# Variants of a minibinder against Helicobacter HypA

The target is the hydrogenase maturation factor HypA from Helicobacter.

Target sequence: MHEYSIVAALIEQCESIAAQNNATKIDEITLSVGERSGVEIELLKRAFEAFAEESTICNGAKLIIERQEVLLECKKCGKQTNAQNLKYSQCAHCQSDEVEIIKGRDIVLMRLNMLEC

Starting binder sequence: KKRKEVYVFVDLSNFNEAEEAVATLQDITEEEAEKGNLDAARRALEGARQVVEASGSPSLAFQFRLFSRFAERLAKQ

All structures and changes in binding described here are computational predictions, not measurements.

## F9S + D27K

With F9S + D27K, predicted binding is essentially unchanged from the start. Binder F9, in the second strand, lies against target M110 and forms backbone hydrogen bonds with L109 and M110, whereas serine only grazes target V108 and L109. Binder V8 gains contact with target M110 but loses I17 and L112. In the first helix, binder D27 only brushes target H2 and Y4, and lysine finds no lasting partner. The contacts do not explain why these losses are tolerated. The starting design remains the running best.

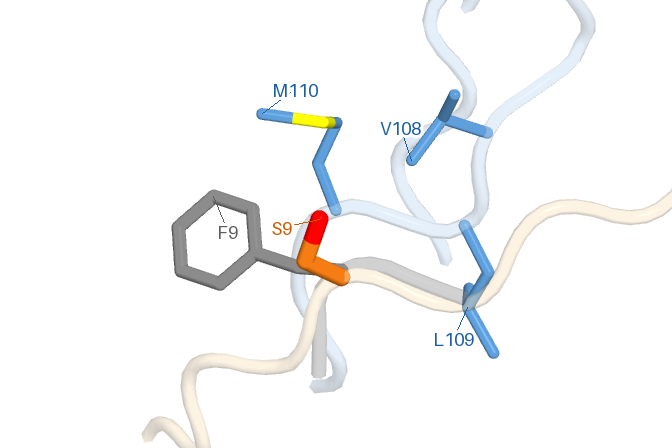
F9S near target V108, L109 and M110, with the old side chain gray, the new one orange and target residues blue. The close-ups each come from a single predicted structure, whose polar contacts are dashed; the text counts only contacts that most of the models share.

## D11N

D11N is predicted to be advantageous. The aspartate, in the binder's second strand, places a negative charge close to target D106. Asparagine is similar in size but neutral, and it rests against D106 and hydrogen-bonds to it. Exchanging repulsion for a polar contact probably accounts for the gain. Binder E20 and D27 also engage target H2 more closely. This variant becomes the running best.

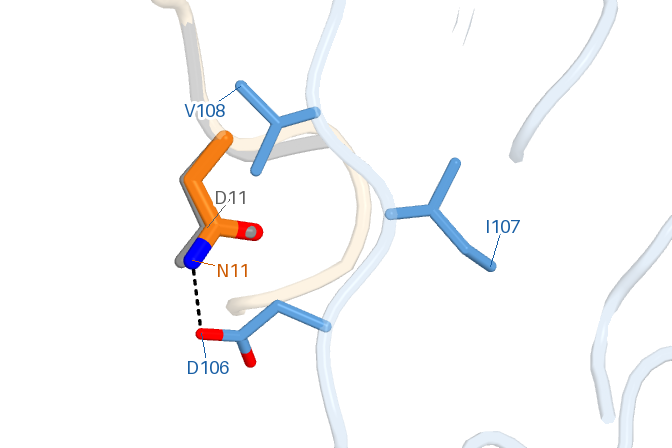
D11N beside target D106, I107 and V108.

## K76A

K76A comes out behind in the prediction. The position is near the end of the binder's third helix, where neither lysine nor alanine makes sustained contact with the target. Elsewhere, binder S13 gains a hydrogen bond to target D106, and binder D27 fits less closely against target H2. These shifts offer no clear explanation, and the running best keeps its lysine.

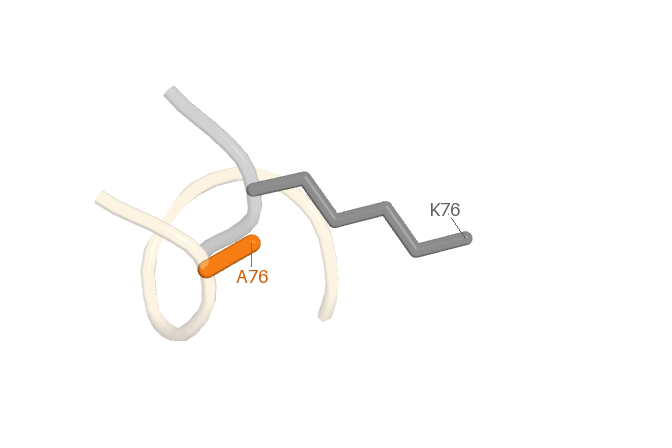
K76A, with no target residue near enough to be drawn.

## A33I

The A33I variant is expected to be a stronger binder. Neither side chain engages the target from this position in the first helix. Nearby binder E30 regains a hydrogen bond to target Y4 that is also seen in the starting design. The larger nonpolar residue may help settle the helix within the binder, although the contacts do not establish this. A33I joins D11N in the running best.

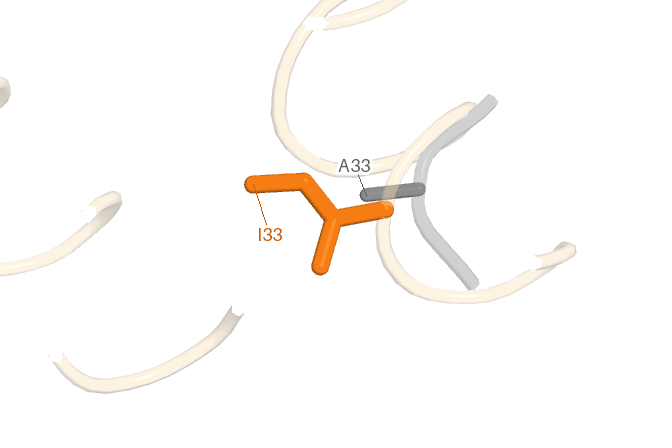
A33I, with no target residue close enough to show.

## K1G

K1G is predicted to be tolerated, with no clear gain or loss. The binder's first residue makes only glancing contact with target E116 and C117, whether it is lysine or glycine. This terminal side chain seems to contribute little despite the nearby acidic group. The change is not carried forward.

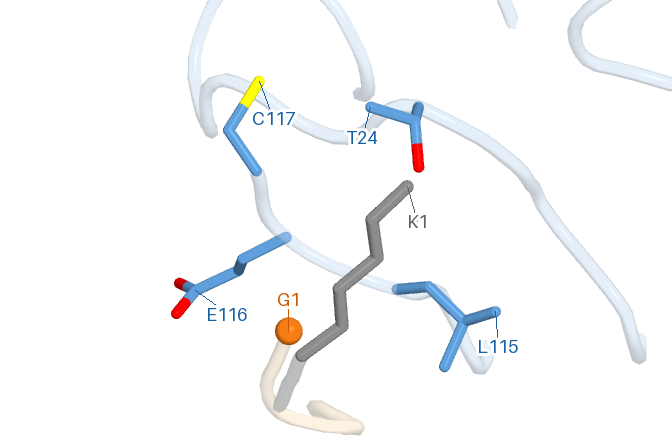
K1G near target L115, E116 and C117.

## E30D

E30D reduces predicted binding. In the binder's first helix, both glutamate and aspartate lie against target Y4 and hydrogen-bond to it. Farther away, binder E5 loses its close fit with target R111. Aspartate is one methylene shorter, so it may offer the aromatic ring less nonpolar surface, but the unchanged local contacts leave the cause uncertain. The running best retains E30.

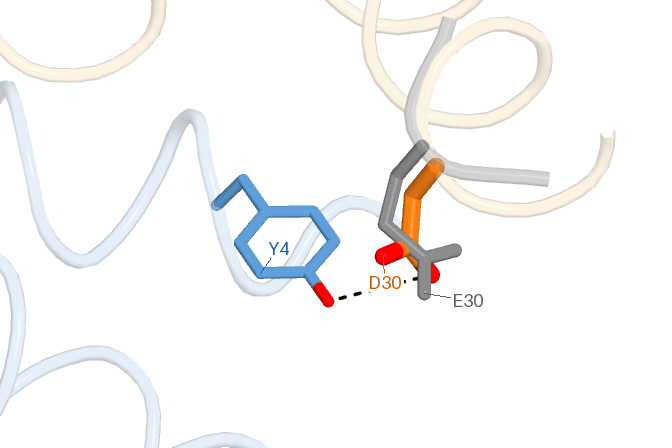
E30D beside target Y4.

## L12Y

L12Y brings a large predicted loss. Binder L12, in the loop after the second strand, sits among target I6, A9, L10 and L109, while its backbone hydrogen-bonds to I107. Tyrosine keeps these contacts and also presses against target L31 and I107. However, binder S13 loses its fit against I107, and binder Q26 and D27 lose hydrogen bonds to target S5 and H2, respectively. A bulky ring with a polar tip probably suits this aliphatic pocket poorly and displaces other parts of the binder. Leucine stays.

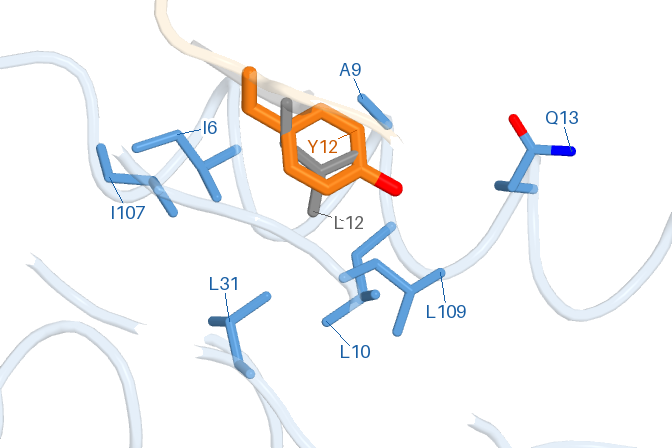
L12Y among target I6, A9, L10, L31, I107 and L109.

## E30V

E30V improves predicted binding. Valine gives up the hydrogen bond that binder E30 makes to target Y4 but still rests against that residue. Taken with E30D, which keeps the bond and falls behind, this suggests that nonpolar contact with the ring matters more here than a hydrogen bond from a carboxylate. A charged group pays a cost for shedding water that valine avoids. E30V is added to the running best.

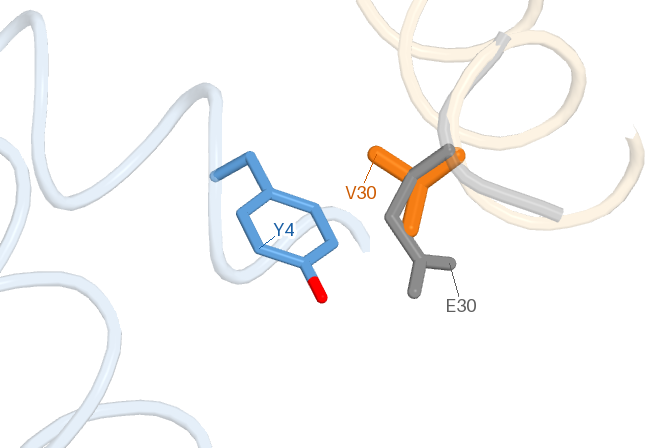
E30V beside target Y4.

## S13V

The S13V variant is expected to be a weaker binder. Binder S13, a loop residue, contacts target I107 and hydrogen-bonds to its backbone. Valine touches a wider surface, spanning target I6, D106 and I107, but has no hydroxyl to make that bond. Neighbouring binder L12 also loses contact with target A9. The added surface apparently does not make up for leaving a backbone polar group without its partner. Serine is kept.

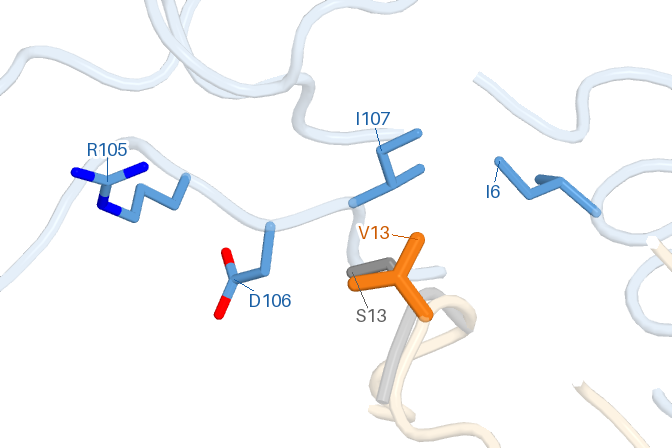
S13V near target I6, R105, D106 and I107.

## V6F

V6F is predicted to be damaging. Binder V6, in the first strand, pairs through its backbone with target L112 and leans on M114. Phenylalanine preserves both interactions and extends to target N21, while binder K4 loses its hydrogen bond to N21. The ring may therefore crowd out a useful polar contact. The running best keeps valine.

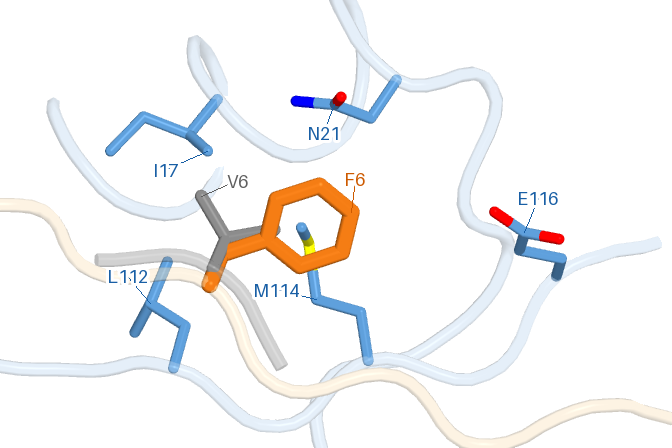
V6F among target I17, N21, L112, M114 and E116.

## A23G

A23G leaves predicted binding about level. Binder A23, in the first helix, meets target H2, whereas glycine only skims H2 and S5. Binder F15 gains contact with target S5, and binder R69 sits less closely against target E54. The alanine methyl appears dispensable, or its loss is offset elsewhere. The change is not adopted.

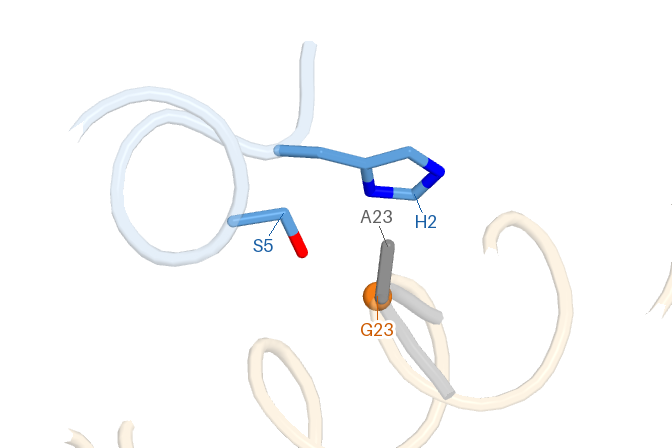
A23G near target H2 and S5.

## E5P + F62L

E5P + F62L comes out far behind in the prediction. Binder E5, in the first strand, forms a salt bridge with target R111 and lies against R111 and N113. Proline loses the bridge and makes only faint contact with target L112 and N113, and its constrained backbone generally suits strands poorly. In the third helix, binder F62 contacts target E12, while leucine has no stable partner. Binder Q26 and D27 also lose their hydrogen bonds to target S5 and H2. Either change or both could be responsible, and neither is kept.

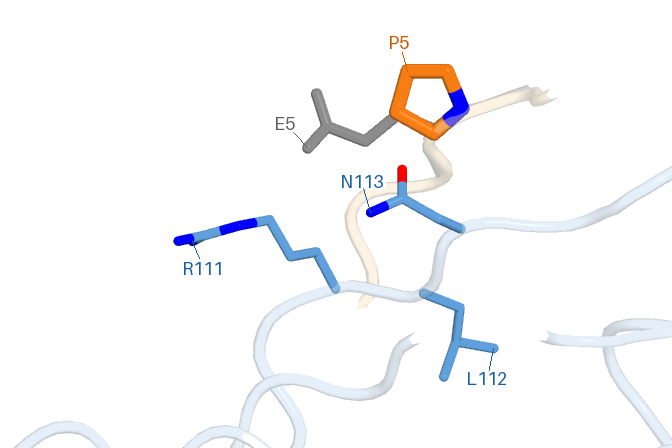
E5P beside target R111, L112 and N113.

## V10P

Predicted binding is sharply reduced by V10P. Binder V10, in the second strand, contacts target Q13 and pairs with the backbone of L109. Proline retains the Q13 contact and a backbone bond to L109, but the flanking residues loosen: binder V8 loses target L112, and binder L12 loses target I6 and L109. Proline has a rigid ring and no amide hydrogen, so it plausibly distorts the segment that positions these nonpolar side chains. The running best is unchanged.

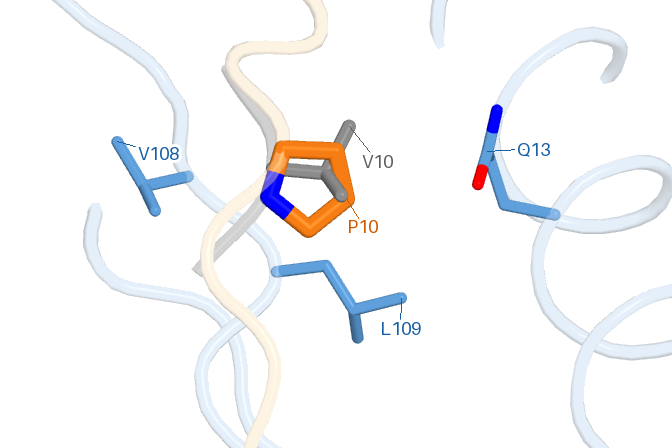
V10P near target Q13, V108 and L109.

## D27E

D27E gives a predicted loss. In the running best, binder D27 both hydrogen-bonds to target H2 and nestles against it. Glutamate keeps the bond but loses the close fit, suggesting that the shorter side chain better matches this gap. The tolerated F9S + D27K variant is not directly comparable, since it includes a second change and comes from a design in which binder D27 hardly engages H2. Aspartate is retained.

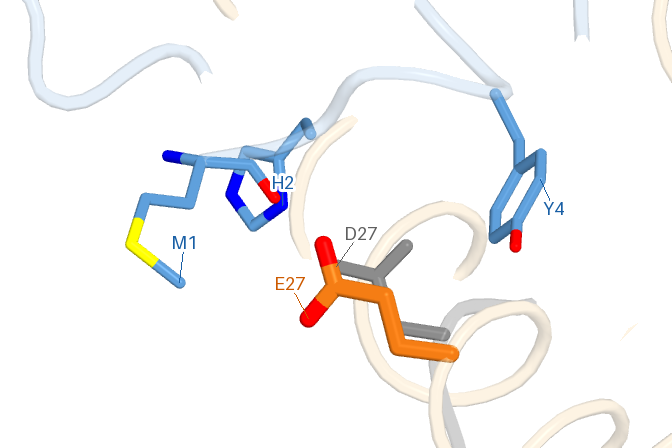
D27E near target M1, H2 and Y4.

## R3L + F70Y

R3L + F70Y is expected to make a weaker binder. Binder R3, in the first strand, forms salt bridges with target D27 and E28 and runs alongside N113 and L115. Leucine keeps only the L115 contact. In the binder's third helix, F70 and its tyrosine replacement both meet target Y4, A50 and F51. The lost charge pairing is the more visible explanation, but a cost from the added hydroxyl cannot be excluded. Neither change is carried forward.

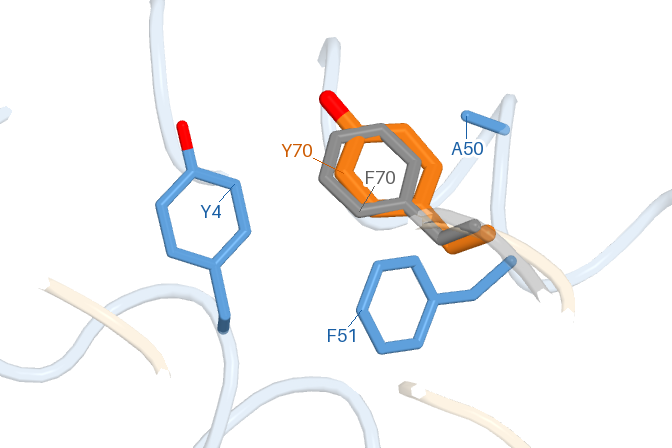
F70Y among target Y4, A50 and F51.

## V10Y + K76A

V10Y + K76A comes out ahead in the prediction. Tyrosine preserves the contact of binder V10 with target Q13 and its backbone bond to L109, while binder position 76 remains away from the interface. Binder F9 gains a backbone hydrogen bond with target M110, and binder L12 and R3 settle against target I107 and D27, respectively. Because K76A alone falls behind in an earlier background, V10Y is the likelier source of the gain, although it is not tested alone. Unlike proline, tyrosine suits an extended strand and may support the neighbouring pairing. Both changes enter the running best.

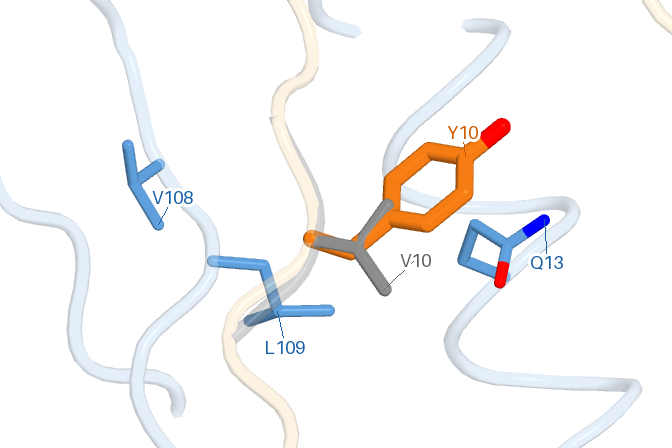
V10Y near target Q13, V108 and L109.

## V10Y + D11N + E30V + A33I + K76A

The best design in the series combines V10Y + D11N + E30V + A33I + K76A. It is expected to be a much stronger binder than the start, and its interface is modelled with confidence.

Final binder sequence: KKRKEVYVFYNLSNFNEAEEAVATLQDITVEEIEKGNLDAARRALEGARQVVEASGSPSLAFQFRLFSRFAERLAAQ

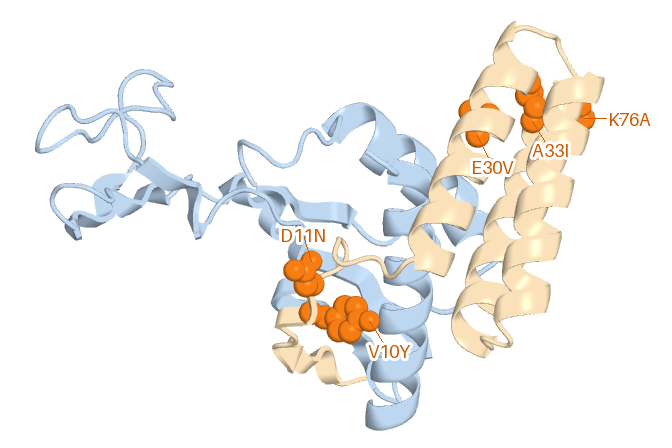
The whole final complex, with the target pale blue, the binder pale orange and the side chains that differ from the start as orange spheres.

## What the predictions favor against HypA

The predictions favor an extended binder segment, from K2 to L12, whose backbone pairs with target residues I107 to E116. Along it, binder R3, K4 and E5 supply charges complementary to target D27 and E28, E116, and R111, respectively. A neutral amide at binder position 11 is preferred over an acid facing target D106. Binder position 6 favors compact valine over phenylalanine, while position 10 accommodates tyrosine. In the following loop, leucine at position 12 fits the target's aliphatic pocket, and serine at position 13 offers a hydroxyl to the backbone of target I107.

On the helical side, the predictions favor aspartate over glutamate at binder position 27, beside target H2, and a small nonpolar residue at position 30, against target Y4. Isoleucine is preferred to alanine at binder position 33 despite making no direct contact. Binder L66, F67 and F70 cover the nonpolar surface around target F51, and binder R69 and R73 pair with the acidic patch at target E53 and E54, although no variant isolates their contributions.

The predictions argue against proline in the paired strands, aromatic bulk at binder positions 6 and 12, and acidic side chains at positions 11 and 30. They also caution against enlarging a side chain for extra contact when doing so costs a hydrogen bond to target N21 or I107.